User: The target is nitrogen regulatory protein P-II from Maricaulaceae: MARTVRKKLIAIVETPHLKRLIDLFRQCGVTGFTVLEGREGSGLGGDWTREDVLDATEMKVVLSVMKPETAEKVFELAEPFFARYPGIIYAHDVEVVRGERF

The starting design is a 93-residue minibinder: SIEVRFVNQGATIERYSDGSYTFELRRRELGMLFVVRGVARSEEELIRVQVRALQLIHLFAKRLEAGRVDINLSVDDDGRIRARVRPSDELHH

Backbone model:
């Protein structure tokens, strides 16, 4: 069974900008992604104090596995996006079993 | 190995053989240089630390006046993120 290298791409953005990022992914040909809540706070996501934060900016985490060439397109189009909006985008190699996805 | 691309600011992520990570993000916001460093024991923790880093930069950019703000993040044994924030007048332009 052949193993294929893909990129696991992680993007972290503020909630109001999520739709724009997803549109960018679709423009690059990304067909599958998962959106997770990026919550940090007391209990479920960490501690808050009056000195630290009265309000936390709501973040979203986008995870996707894609071909290396697709990831390159995403990085190219994401450059102006992350020049304007706070966030982090990065990727690393993963190996997937060809022909089957669980 | 991790290929990290931050399209607007410098960042590094190092992955160690024991599965742990170190993270550094440098970002200029409202005239201040934020330098955020974090440690994490897994990719899940790393993502949480990065979310917190972005939240803290946003928060303290509005509350502080400094030349530089150093933020150190770690995750304790209970899974809670701990942050230490140190503003200074040091200039790095």

Where does it sit?

Reply: The binder's first helix lies across the target's strands, with its Ile47, Gln50, Val51 and Leu54 covering a largely hydrophobic patch formed by target Ile10, Ile12, Met59, Val61, Ile88 and Tyr90. Around the patch, binder Arg5, Glu43 and Arg48 form salt bridges with target Glu72, Lys8 and Glu40, respectively. Every structure and outcome here is a computed prediction, with no binding measurements behind it.

User: The starting design is the parent for the first round. Is binding preserved in the V51L variant?

Reply: No, it's predicted to be reduced. Val51, in the binder's helix, nestles against target Ile12, Gly38 and Met59. Leucine keeps the last two but loses Ile12. The hydrogen bonds from binder Gln50 to target Tyr90 and from binder Gln55 to the target's Thr57 backbone also go. Leucine is hydrophobic too, so its extra length and different branching are the likely problem.

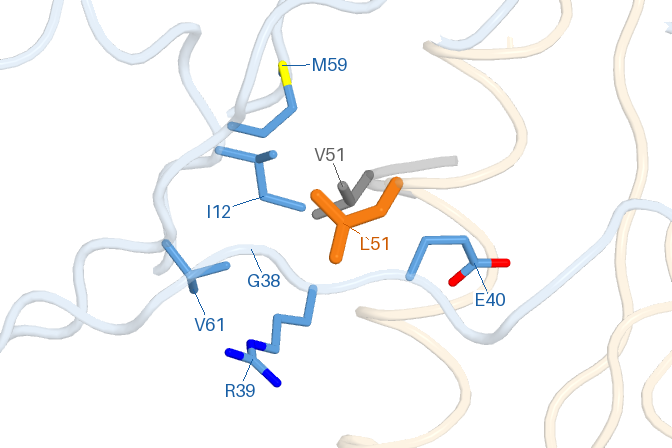
V51L near target Ile12, Gly38 and Met59, with the old side chain gray, the new one orange and target residues blue. Throughout, dashed lines are the polar contacts of just the one model drawn; the text counts only contacts that most of the models share.

User: Is it correct to say that I13E outperforms the parent?

Reply: No, it's predicted to underperform by a wide margin. Ile13, on the binder's first strand, rests against target Tyr90. The glutamate variant cannot be placed reliably, so its contacts are unknown. Plausibly, a charged group is a poor substitute for a nonpolar surface beside that ring.

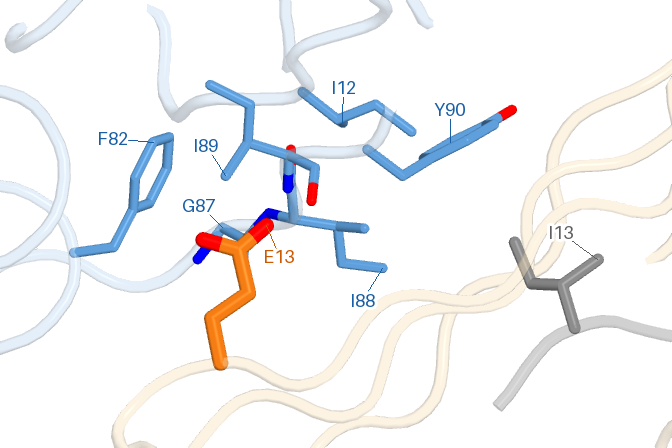
I13E laid onto the parent's pose, near target Ile88, Ile89 and Tyr90.

User: What's the effect of I81Y on binding?

Reply: Negative, as modelled. Ile81, on the binder's fifth strand, touches target Glu40. Tyrosine keeps that contact, reaches target Trp48 and makes a backbone hydrogen bond with target Gly45. Meanwhile, the salt bridge to Glu40 passes from binder Arg48 to Arg52. These contacts don't explain the decline.

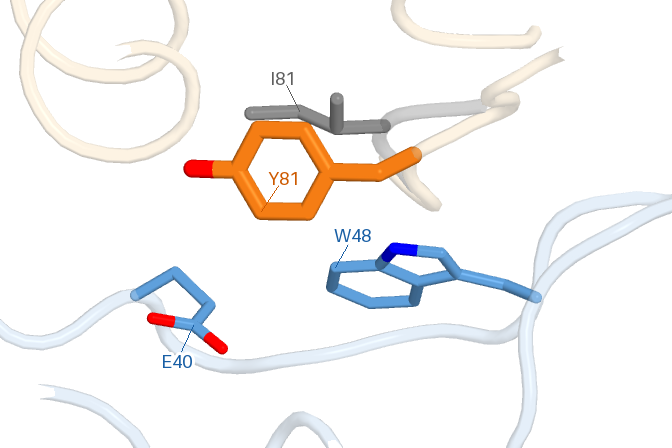
I81Y with target Glu40 and Trp48.

User: How would you characterise the impact of V51S on the bound state?

Reply: It's predicted to be strongly destabilised. Of valine's target partners, serine keeps only Met59 and gives up Ile12 and Gly38. A small polar side chain probably leaves this hydrophobic spot underfilled, and burying a hydroxyl is costly unless it finds a hydrogen-bond partner.

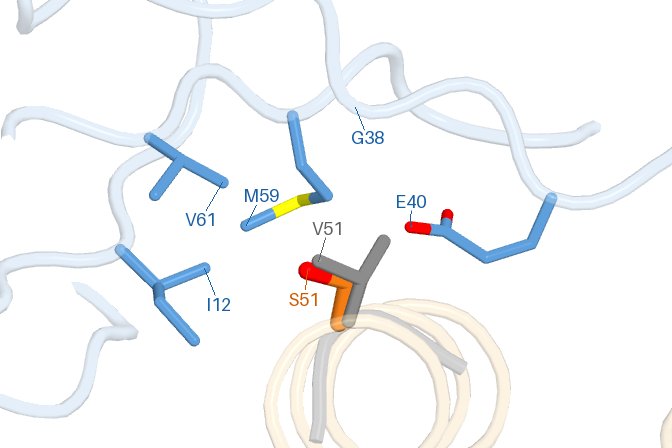
V51S with target Ile12, Gly38 and Met59.

User: Does binding hold up with L54N?

Reply: No, the prediction is weaker binding. Leu54, on the binder's helix, sits against target Ile12, Met59, Gly87 and Ile88. Asparagine retains Met59 and hydrogen-bonds to the Gly87 backbone, but loses both isoleucines, and binder Phe23 also parts from Ile88. Elsewhere, binder Phe60 meets target Trp48, and binder Ala83 forms a backbone hydrogen bond with target Gly45. Those gains apparently cannot replace the hydrophobic packing at the centre.

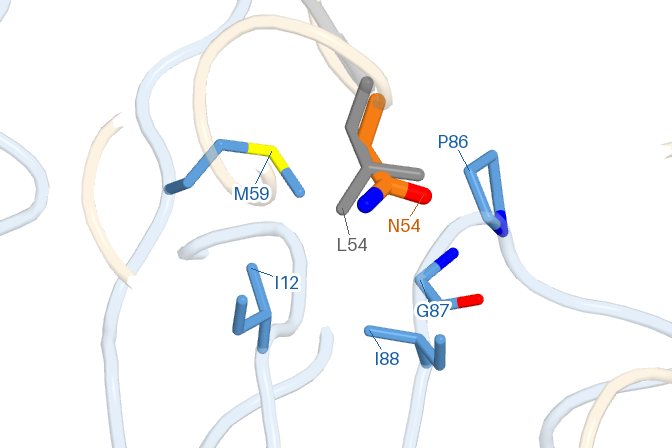
L54N with target Ile12, Met59, Gly87 and Ile88.

User: Would it be fair to say that E3L binds better than the parent?

Reply: No, predicted performance is on par. Glu3, in the binder's N-terminal loop, only grazes target Ala91 and His92, and leucine just brushes Ala91. Binder Leu56 picks up a contact with target Leu44, without evident benefit. Position 3 seems to offer little surface for a hydrophobic side chain to cover.

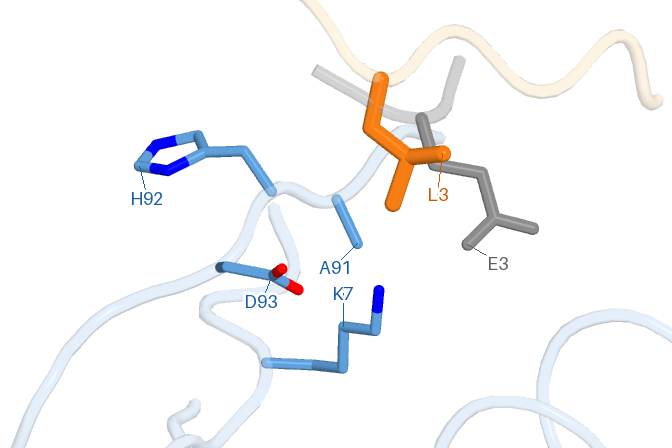
E3L near target Lys7, Ala91 and His92.

User: Briefly, what does V51Q do to binding?

Reply: The predicted effect is strongly negative. Where valine fits against target Ile12, Gly38 and Met59, the glutamine variant yields no dependable binding arrangement. Taken with leucine and serine, this suggests that the position needs both a compact shape and a nonpolar surface, and glutamine offers neither.

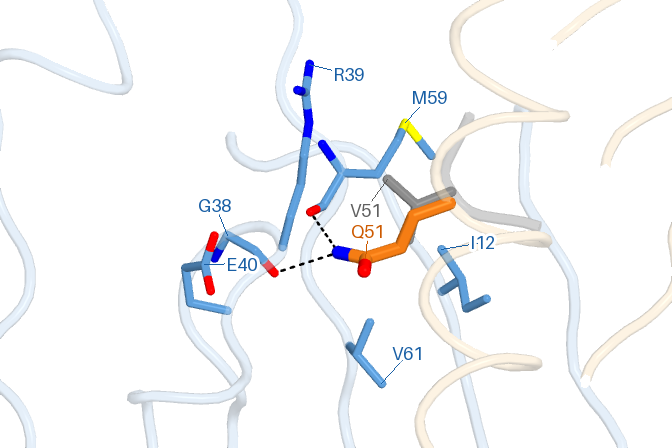
V51Q with target Ile12, Gly38, Met59 and Val61.

User: What happens to the bound state with Q50Y?

Reply: It's greatly destabilised in the prediction. Gln50, on the binder's helix, lies against target Ile12, Ile88 and Tyr90 and hydrogen-bonds to Tyr90. With tyrosine, the binder's placement is too uncertain to read contacts from. A bulky, rigid ring may not fit where the slimmer glutamine does.

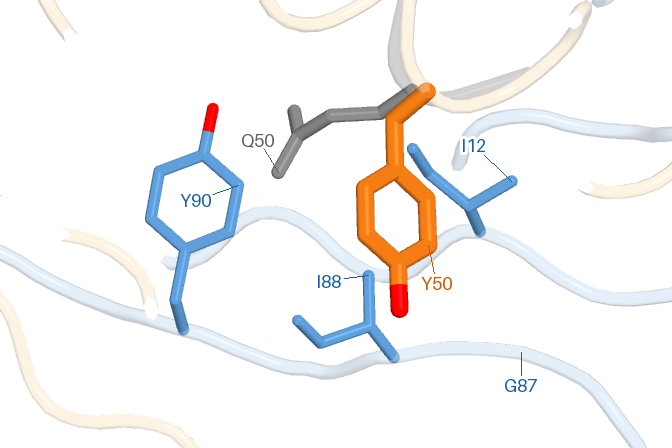
Q50Y with target Ile12, Ile88 and Tyr90.

User: Is binding preserved in the E65R variant?

Reply: Yes, it's predicted to be essentially preserved. Neither residue makes a lasting target contact from this binder loop, which may be why reversing the charge matters so little. The binder does shift, and its Val85 comes against target Trp48, but with no net gain.

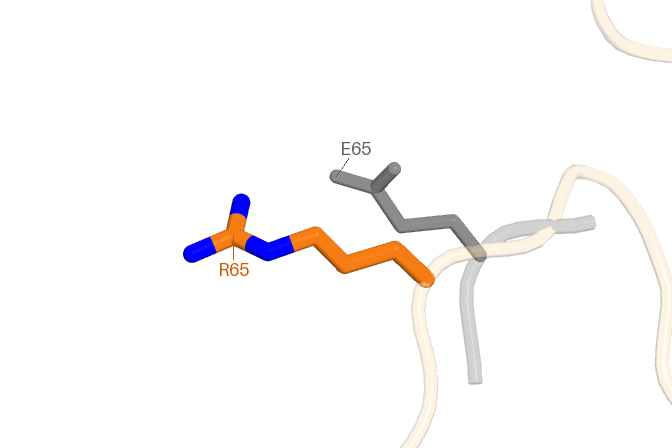
E65R, with no target residue close enough to be drawn.

User: Is it correct that E3W outperforms the parent?

Reply: No, the two are computed to bind about equally. Binder Glu3 skims target Ala91 and His92, while tryptophan, for all its size, makes only glancing contact with Ala91. As with leucine, the added hydrophobic surface appears to go unused.

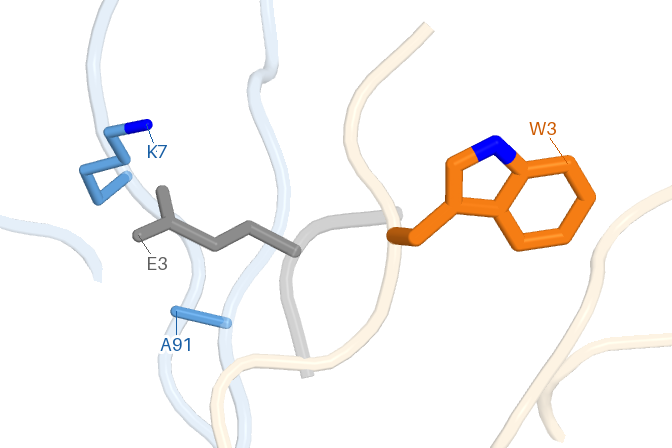
E3W near target Lys7 and Ala91.

User: And the effect of E3H?

Reply: Neutral, by prediction. Histidine gives up glutamate's faint contacts with target Ala91 and His92 and finds no consistent partner. The pose moves: binder Val4 meets target His92 and binder Phe60 meets target Trp48, while binder Arg27 leaves target Pro86. Position 3 looks tolerant of quite different side chains. The starting design is still the parent.

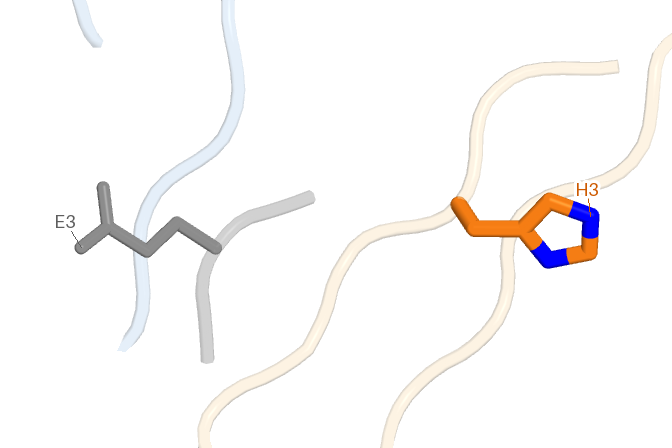
E3H with the old binder laid onto the new pose and no target residue near enough to be drawn.

User: How would you describe the impact of H58K on the bound state?

Reply: It's predicted to be stabilised. His58, on the binder's helix, touches target Thr57 and hydrogen-bonds to it. Lysine still leans on Thr57 but trades the hydrogen bond for a salt bridge with target Glu14. It is longer than histidine and more reliably charged, which probably suits it to reaching that carboxylate. H58K is carried forward as the new parent.

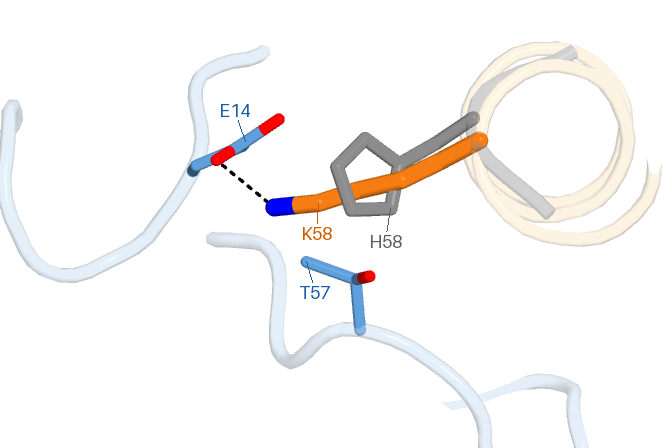
H58K with target Glu14 and Thr57.

User: Is binding preserved when I2T is added to that parent?

Reply: Yes, predicted binding is essentially unchanged. In the parent, binder Ile2 reaches from its loop to target His92, whereas threonine has no persistent contact. Target Tyr90 also swaps hydrogen-bond partners, from binder Gln50 to Glu43. The Ile2 contact seems dispensable, and the mutation isn't kept.

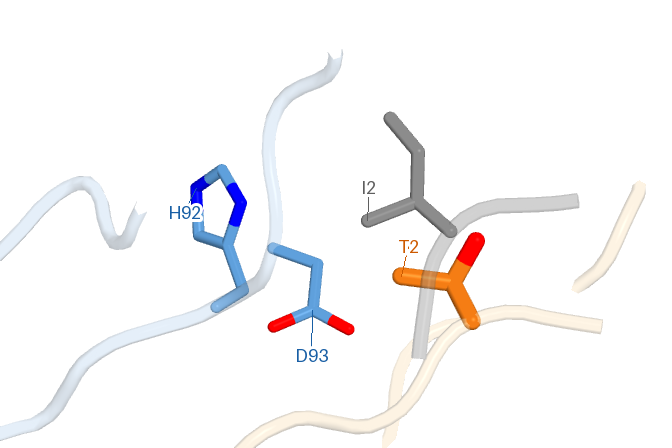
I2T near target His92 and Asp93.

User: Is it accurate to say that I47M beats the parent?

Reply: No, it's predicted to underperform. Ile47, on the binder's helix, fits against target Ile10 and Val61. Methionine keeps both and adds target Leu63, so the contacts alone don't account for the drop. One possibility is that the flexible methionine costs more to hold in place than the stiffer, beta-branched isoleucine.

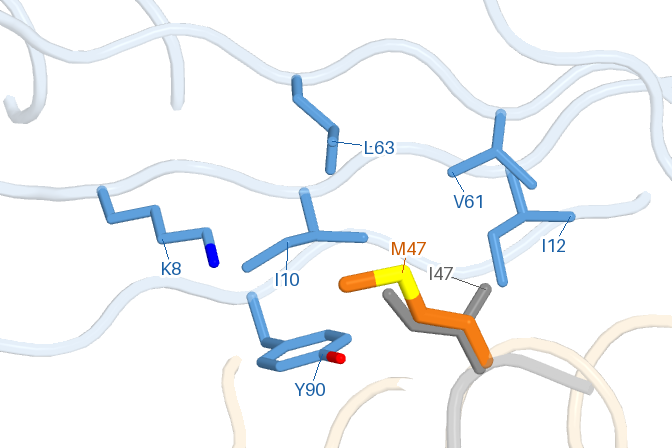
I47M with target Ile10, Val61 and Leu63.

User: How does A83R affect binding?

Reply: Negatively, according to the prediction. Ala83, on the binder's fifth strand, has no regular target contact in the parent. Arginine lies against target Asp47, makes backbone-mediated hydrogen bonds with it, and forms a salt bridge with target Asp52. Binder Glu3 gains a salt bridge to target Lys7, and binder Val7 and Arg52 gain contacts with target Glu79 and Trp48, respectively. However, binder Lys58 comes away from target Thr57. That loss, or the cost of ordering and desolvating arginine, might outweigh the gains, but the cause is unclear.

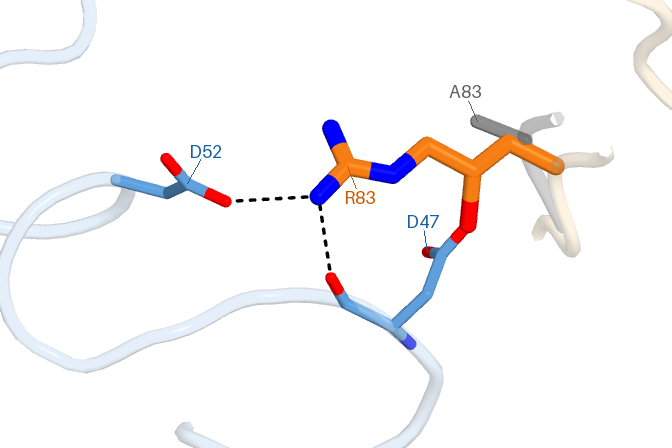
A83R with target Asp47 and Asp52.

User: How would you characterise the bound state with A11L?

Reply: It's computed to be stabilised. Ala11, on the binder's first strand, makes no sustained contact, while leucine reaches target Ile88. Binder Leu59 also meets target Asp55, although binder Arg27 loses target Pro86 and binder Gln50 loses target Ile12. The likely benefit is that leucine extends the nonpolar cover over the target's hydrophobic patch. A11L is carried forward alongside H58K.

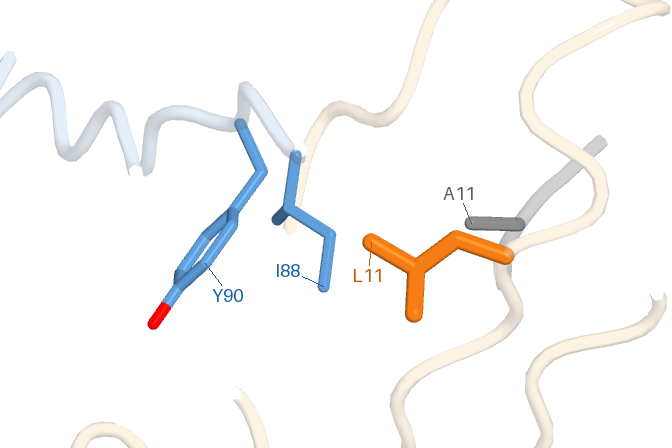
A11L with target Ile88 and Tyr90.

User: Which design comes out best overall?

Reply: The A11L/H58K variant, which has a confidently modelled interface and is predicted to bind better than the starting design. Its sequence is: SIEVRFVNQGLTIERYSDGSYTFELRRRELGMLFVVRGVARSEEELIRVQVRALQLIKLFAKRLEAGRVDINLSVDDDGRIRARVRPSDELHH

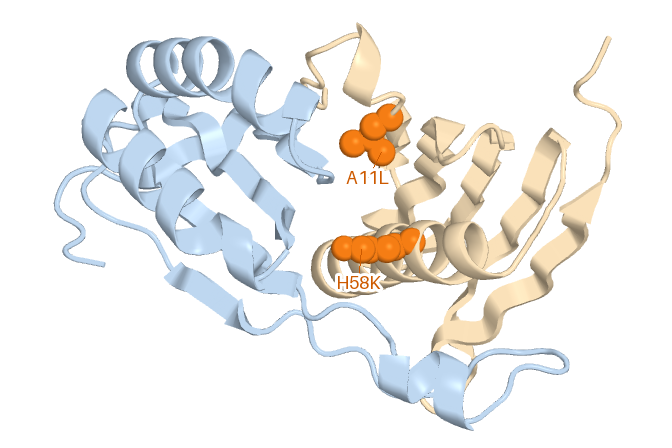
The whole final complex, with the target pale blue, the binder pale orange and the A11L/H58K side chains as orange spheres.

User: What does this target want from a binder?

Reply: The predictions favour a closely fitted, mostly nonpolar centre over target Ile10, Ile12, Met59, Val61, Ile88 and Tyr90. On the binder's helix, that means isoleucine at 47, compact valine at 51 and leucine at 54, with glutamine at 50 beside target Tyr90. On the binder's first strand, hydrophobic Leu11 and Ile13 cover target Ile88 and Tyr90.

Around that centre, they favour complementary charge, most directly shown by binder Lys58 pairing with target Glu14. The final model also pairs binder Glu43 with target Lys8, binder Arg5 with target Glu72, and binder Arg63 with target Asp52 and Asp55, though no mutation tests those positions.

The predictions argue against polar replacements at binder positions 13, 51 and 54, extra bulk at 50 and 51, and methionine at 47. The mutations tried at 2, 3 and 65 make little difference. Extra contacts alone are a poor guide: binder Tyr81 and Arg83 both add them, yet both weaken predicted binding.